# Fitting a nanobody to a Paenibacillus SseB domain protein

How do you cover a surface where hydrophobic side chains sit among histidines, acids and exposed backbone? Burying the greasy parts pays, but polar groups that lose their water need new partners. That is the problem at this site on the SseB protein N-terminal domain-containing protein from Paenibacillus.

Target sequence: MDFNILVEKANQQHTDEAFVQLVSEVQRLEEMFLLMSPGNKEVPFFGEEDNKNWMYVYTSYPQLEANAPLIFQESVQLHYVKIPTHELLPWLVQHQDHGIFGIRINEGPFGFWISLTDLRNLISETSERVEQLTTTPDKEQ

Starting nanobody: QLQLVESGGGLVQAGGSMRLSCAASRNIEDYSMGWHRQAPGKQRELVAKILNTVPNYADSVKGRFTISRDNTKNTVYLQMNSLKVEDTAVYYCAAFDPFTLKTYWGQGTQVTVSS

All structures and binding effects here are computed, and none has been measured. Numbering is sequential along each chain, with no antibody scheme. Mutations are always in the binder, and each mutant is compared with the template, the best design so far.

## CDR3 and the helical face

The first mutant combines F96H and T103N in CDR3. Binder F96 rests against target H95 and H98, while binder T103 only grazes that H98. Predicted binding is much weaker. No reliable pose emerges, so lost phenyl packing is only a plausible cause.

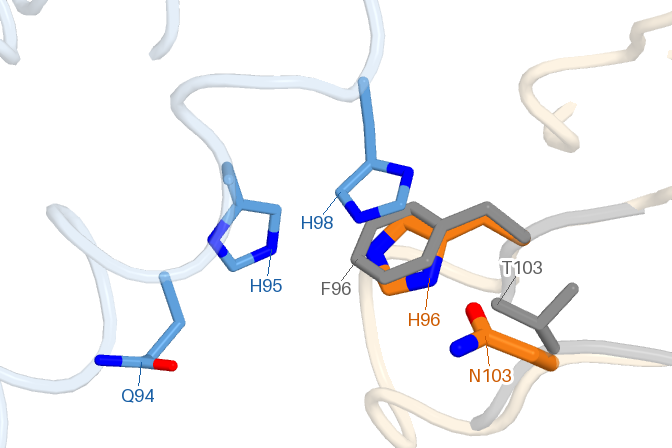
F96H and T103N overlaid on the template's pose, with old side chains gray, new ones orange and target Q94, H95 and H98 blue. Dashes in these pictures mark polar contacts in a single prediction; the description keeps to bonds found in a majority of the models.

F96S comes with L101T, which replaces a leucine lying across the target's helical W91, Q94 and H95. This is a far poorer predicted binder. Its placement is uncertain, but two small polar side chains probably cover too little of the helix.

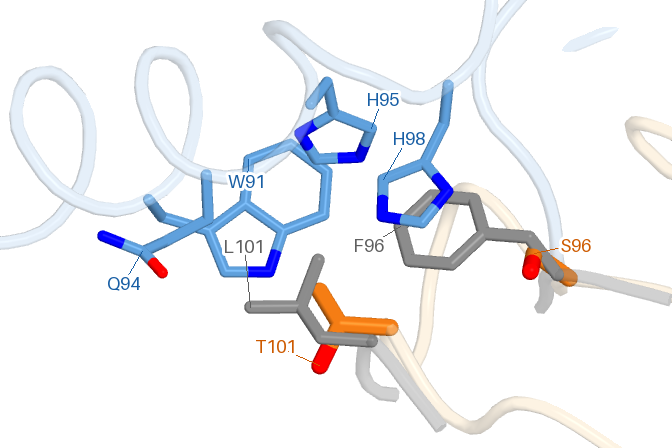
F96S and L101T laid onto the template's pose beside target W91, Q94, H95 and H98.

## CDR2, the strands and their surroundings

L51S and V54E both alter CDR2. The leucine touches target F46, N53 and I100, and the valine meets target E48, N51 and N53. Predicted binding weakens sharply. The model cannot settle on a pose; serine may leave a gap, and glutamate may repel target E48.

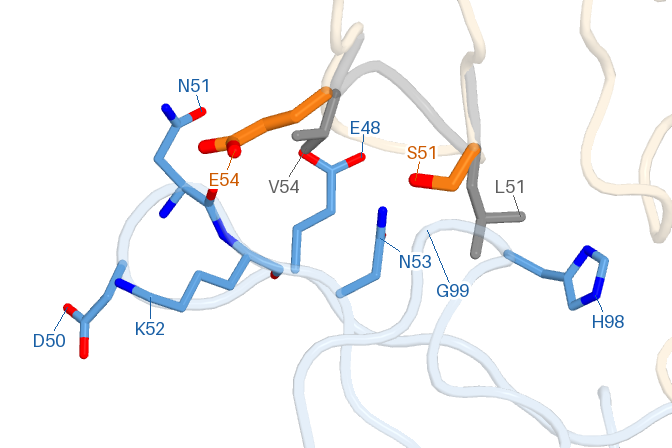
L51S and V54E superimposed on the template's pose near target E48, N51, N53 and G99.

Next come S32A and N52H. Binder S32 hydrogen-bonds to the backbone of target H98, and binder N52 to target N53 and the F46 backbone. The result is much weaker predicted binding. There is no dependable pose, though alanine lacks the hydroxyl and histidine may not match asparagine's geometry.

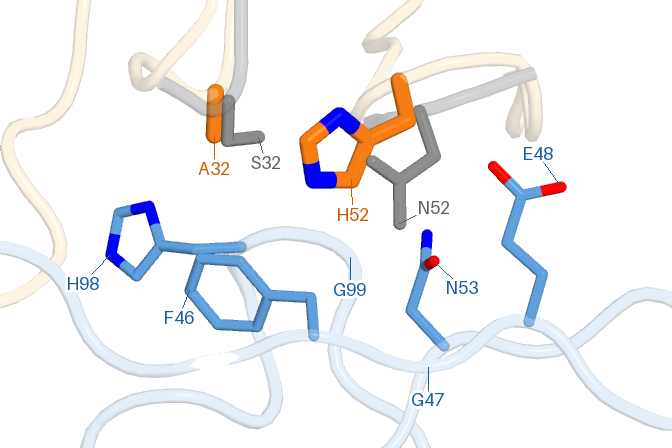
S32A and N52H with target F46, E48, N53 and H98.

V54T and F96T replace the valine beside target E48 and the ring against the target histidines. The mutant is a much poorer predicted binder, with unresolved contacts. Threonine keeps valine's shape but little of phenylalanine's bulk, so added polarity or lost packing could be responsible.

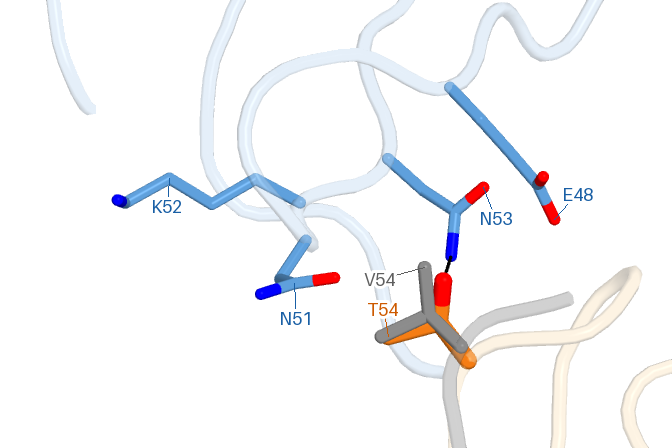
V54T beside target E48, N51, K52 and N53.

S32T and N52I change the side chains that bond to the target backbone at H98 and F46. Predicted binding is weaker. The nanobody docks differently, with its I52 against target I83, E87 and W91 and its T32 lacking a steady partner. The original hydrogen bonds may help set the orientation.

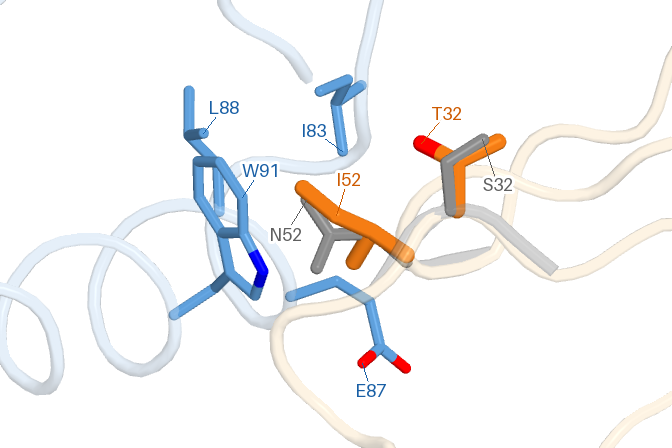
S32T and N52I, with the template laid onto the new pose, near target I83, E87, L88 and W91.

V54R is paired with F96T, again replacing the valine by target E48 and N51 and the ring by target H95 and H98. Predicted binding is far weaker, and no trustworthy pose results. Arginine could in principle pair with target E48, but any such gain seems outweighed by its bulk or the missing ring.

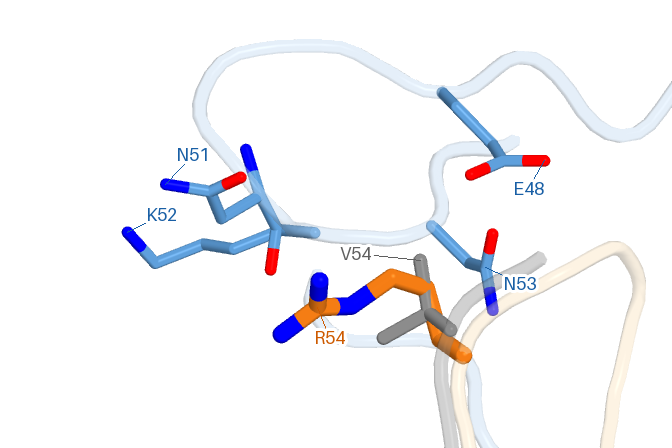
V54R near target E48, N51, K52 and N53.

L51H and F96Y alter the leucine against target F46 and I100 and the phenylalanine against target H95 and H98. They give a much poorer predicted binder. Without a clear pose, one guess is that a polar imidazole fits the leucine's hydrophobic niche badly.

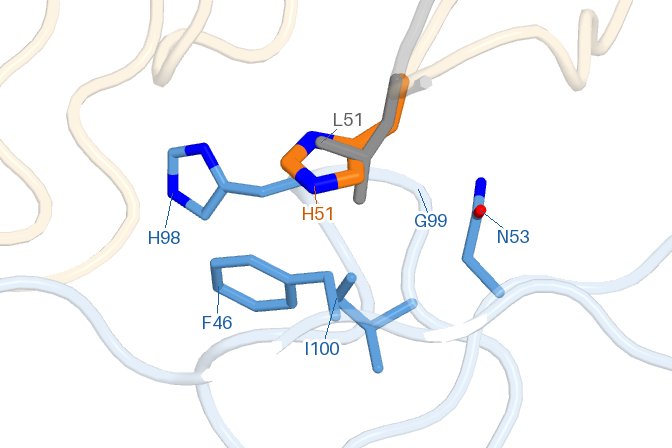
L51H among target F46, N53, H98, G99 and I100.

## The target's loops and the adjoining helix

D30I changes a CDR1 aspartate touching target V43, while L101F changes the leucine on target W91, Q94 and H95. Predicted binding is much weaker. The contacts cannot be assigned, but extra hydrophobic bulk is apparently not enough, and a rigid ring may crowd the helix.

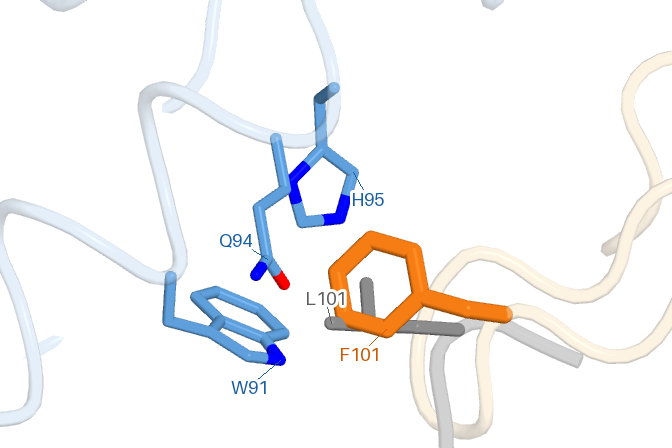
L101F next to target W91, Q94 and H95.

K49Y replaces a lysine that bonds to the target D97 backbone and touches G99. Its companion, F99M, replaces a ring resting on target M36. Predicted binding is stronger, and this mutant becomes the template. Binder Y49 loses the hydrogen bond but lies along target D97, H98 and G99. Binder M99 keeps its backbone bond to target W91 and contacts target M36, V43, P44 and W91. Flexible methionine may follow this uneven surface better, although neither mutation is tested alone.

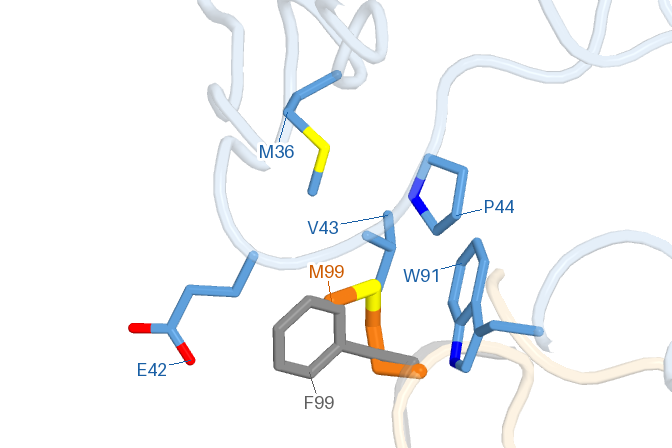
F99M with target M36, V43, P44 and W91.

Y49K returns lysine to the position along target D97 to G99, and P98L replaces a proline against target P44 and F46. This is a better predicted binder, so both mutations carry forward with F99M. Binder K49 regains its bond to the target D97 backbone. Binder L98 keeps the proline's contacts, including a backbone bond to target H95, and adds packing against target M55 and H95. Leucine plausibly fills a recess that proline cannot, though the restored bond may also contribute.

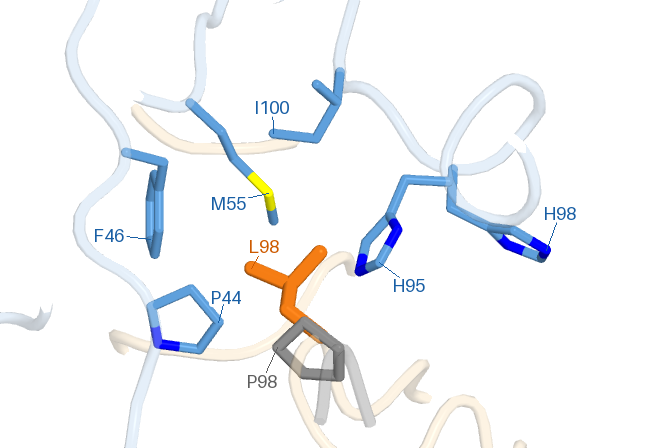
P98L among target P44, F46, M55 and H95.

D30Y and F96Y put tyrosines in place of the aspartate on target V43 and the phenylalanine on target H98. Predicted binding is essentially unchanged, and the template stays. Binder Y30 reaches target S37, N40 and V43, and binder Y96 still meets target H98. However, binder L98 loses target P44 and M55, and binder S32 no longer rests against target H98, so gains and losses may cancel.

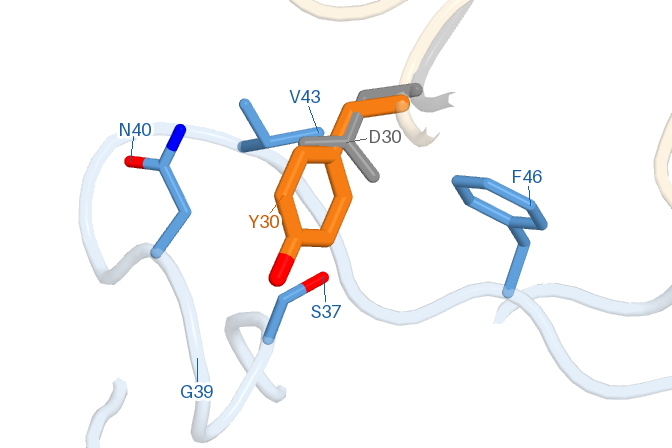
D30Y beside target S37, N40, V43 and F46.

F96Y, at the contact with target H98, now accompanies L98V, which shortens the leucine touching target P44, F46, M55 and H95. Predicted binding is far weaker. Binder Y96 contacts both target histidines, but binder V98 falls short of target M55. Since F96Y also appears in the previous, neutral mutant, lost reach at binder position 98 is the likelier cause, though it is not isolated.

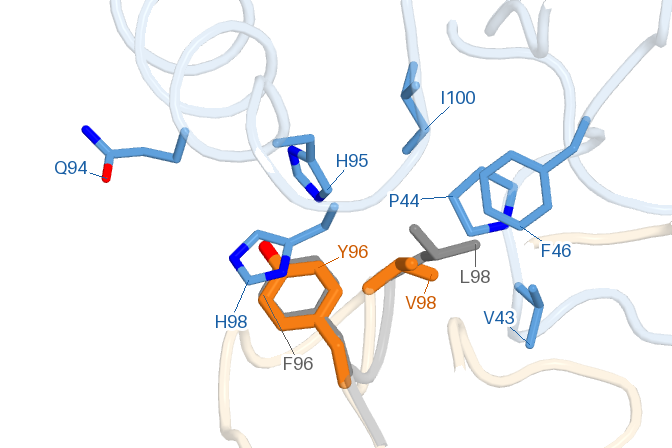
F96Y and L98V near target P44, F46, H95 and H98.

D30Y is then combined with K49R. The aspartate touches target V43, and the lysine both touches target D97 and bonds to its backbone. The pair makes a better predicted binder and becomes the template. Binder Y30 covers target N40, V43 and F46, while binder R49 keeps the hydrogen bond and also reaches target H98. Both larger side chains may extend the buried surface, this time with binder L98's contacts intact.

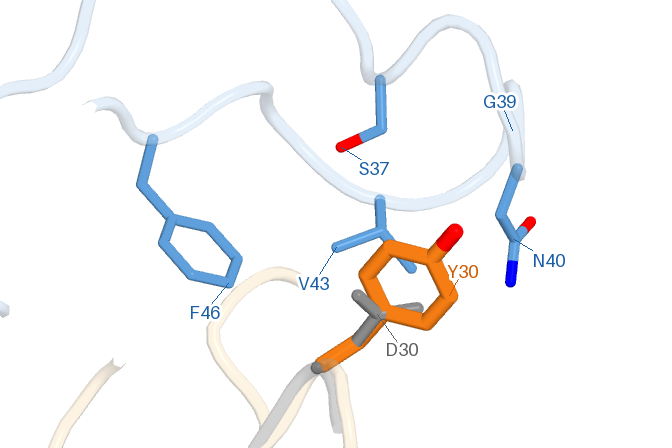
D30Y with target S37, G39, N40, V43 and F46.

## Around target F46

L51N replaces the leucine nestled against target F46, N53, G99 and I100, and L101T the one across target W91, Q94 and H95. Predicted binding becomes much weaker. No convincing pose is found, perhaps because both positions give up nonpolar surface for groups that are costly to bury.

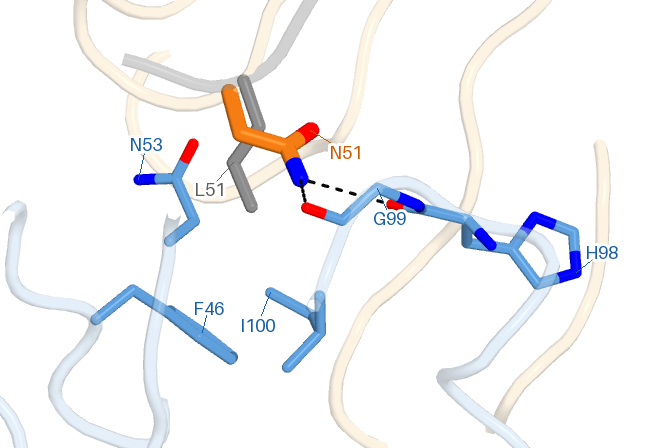
L51N among target F46, N53, G99 and I100.

Y30D removes the ring over target N40, V43 and F46, while N52Y replaces an asparagine that touches target F46 and bonds to target N53. This is a far poorer predicted binder. Binder D30 retains only target V43, and binder Y52 touches target F46 but loses the hydrogen bond. Either loss could matter.

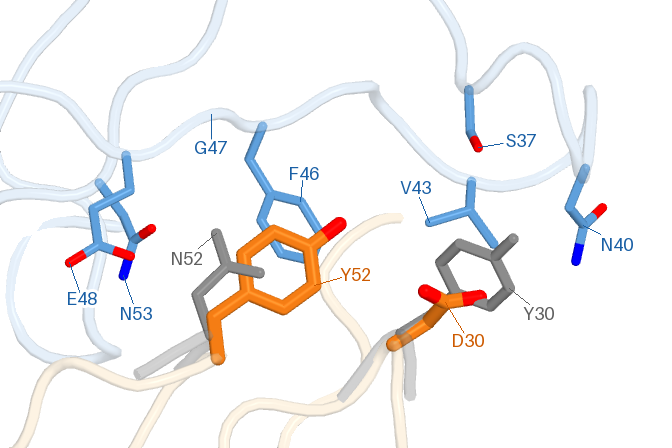
Y30D and N52Y with target N40, V43, F46, E48 and N53.

## The whole interface

The best design carries D30Y, K49R, P98L and F99M. It is a far better predicted binder than the start, with a confidently modelled interface.

Its sequence: QLQLVESGGGLVQAGGSMRLSCAASRNIEYYSMGWHRQAPGKQRELVARILNTVPNYADSVKGRFTISRDNTKNTVYLQMNSLKVEDTAVYYCAAFDLMTLKTYWGQGTQVTVSS

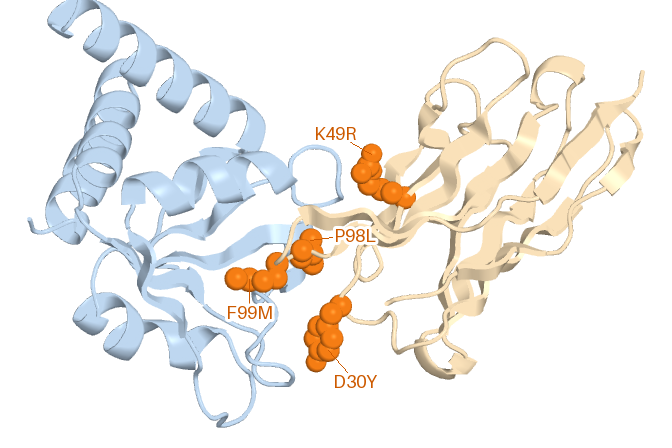
The final complex, with the target pale blue, the binder pale orange and side chains that differ from the start as orange spheres.

Mutations come in pairs throughout, so preferences at single positions are inferences. In the binder's CDR3, the predictions favor well-fitted hydrophobic side chains: phenylalanine at 96 against target H98, leucine at 98 reaching target M55, methionine at 99 by target P44 and W91, and leucine at 101 on the helix. Elsewhere they favor binder Y30 and L51 around target F46, with a compact valine at binder 54.

They also favor keeping the polar links: binder S32 and R49 to the target backbone at H98 and D97, and binder N52 and T53 to target N53 and E48. They disfavor designs with small polar residues at binder 51, 96 or 101, a charge at 54, valine at 98, phenylalanine at 101, or a bulkier replacement for the asparagine at 52.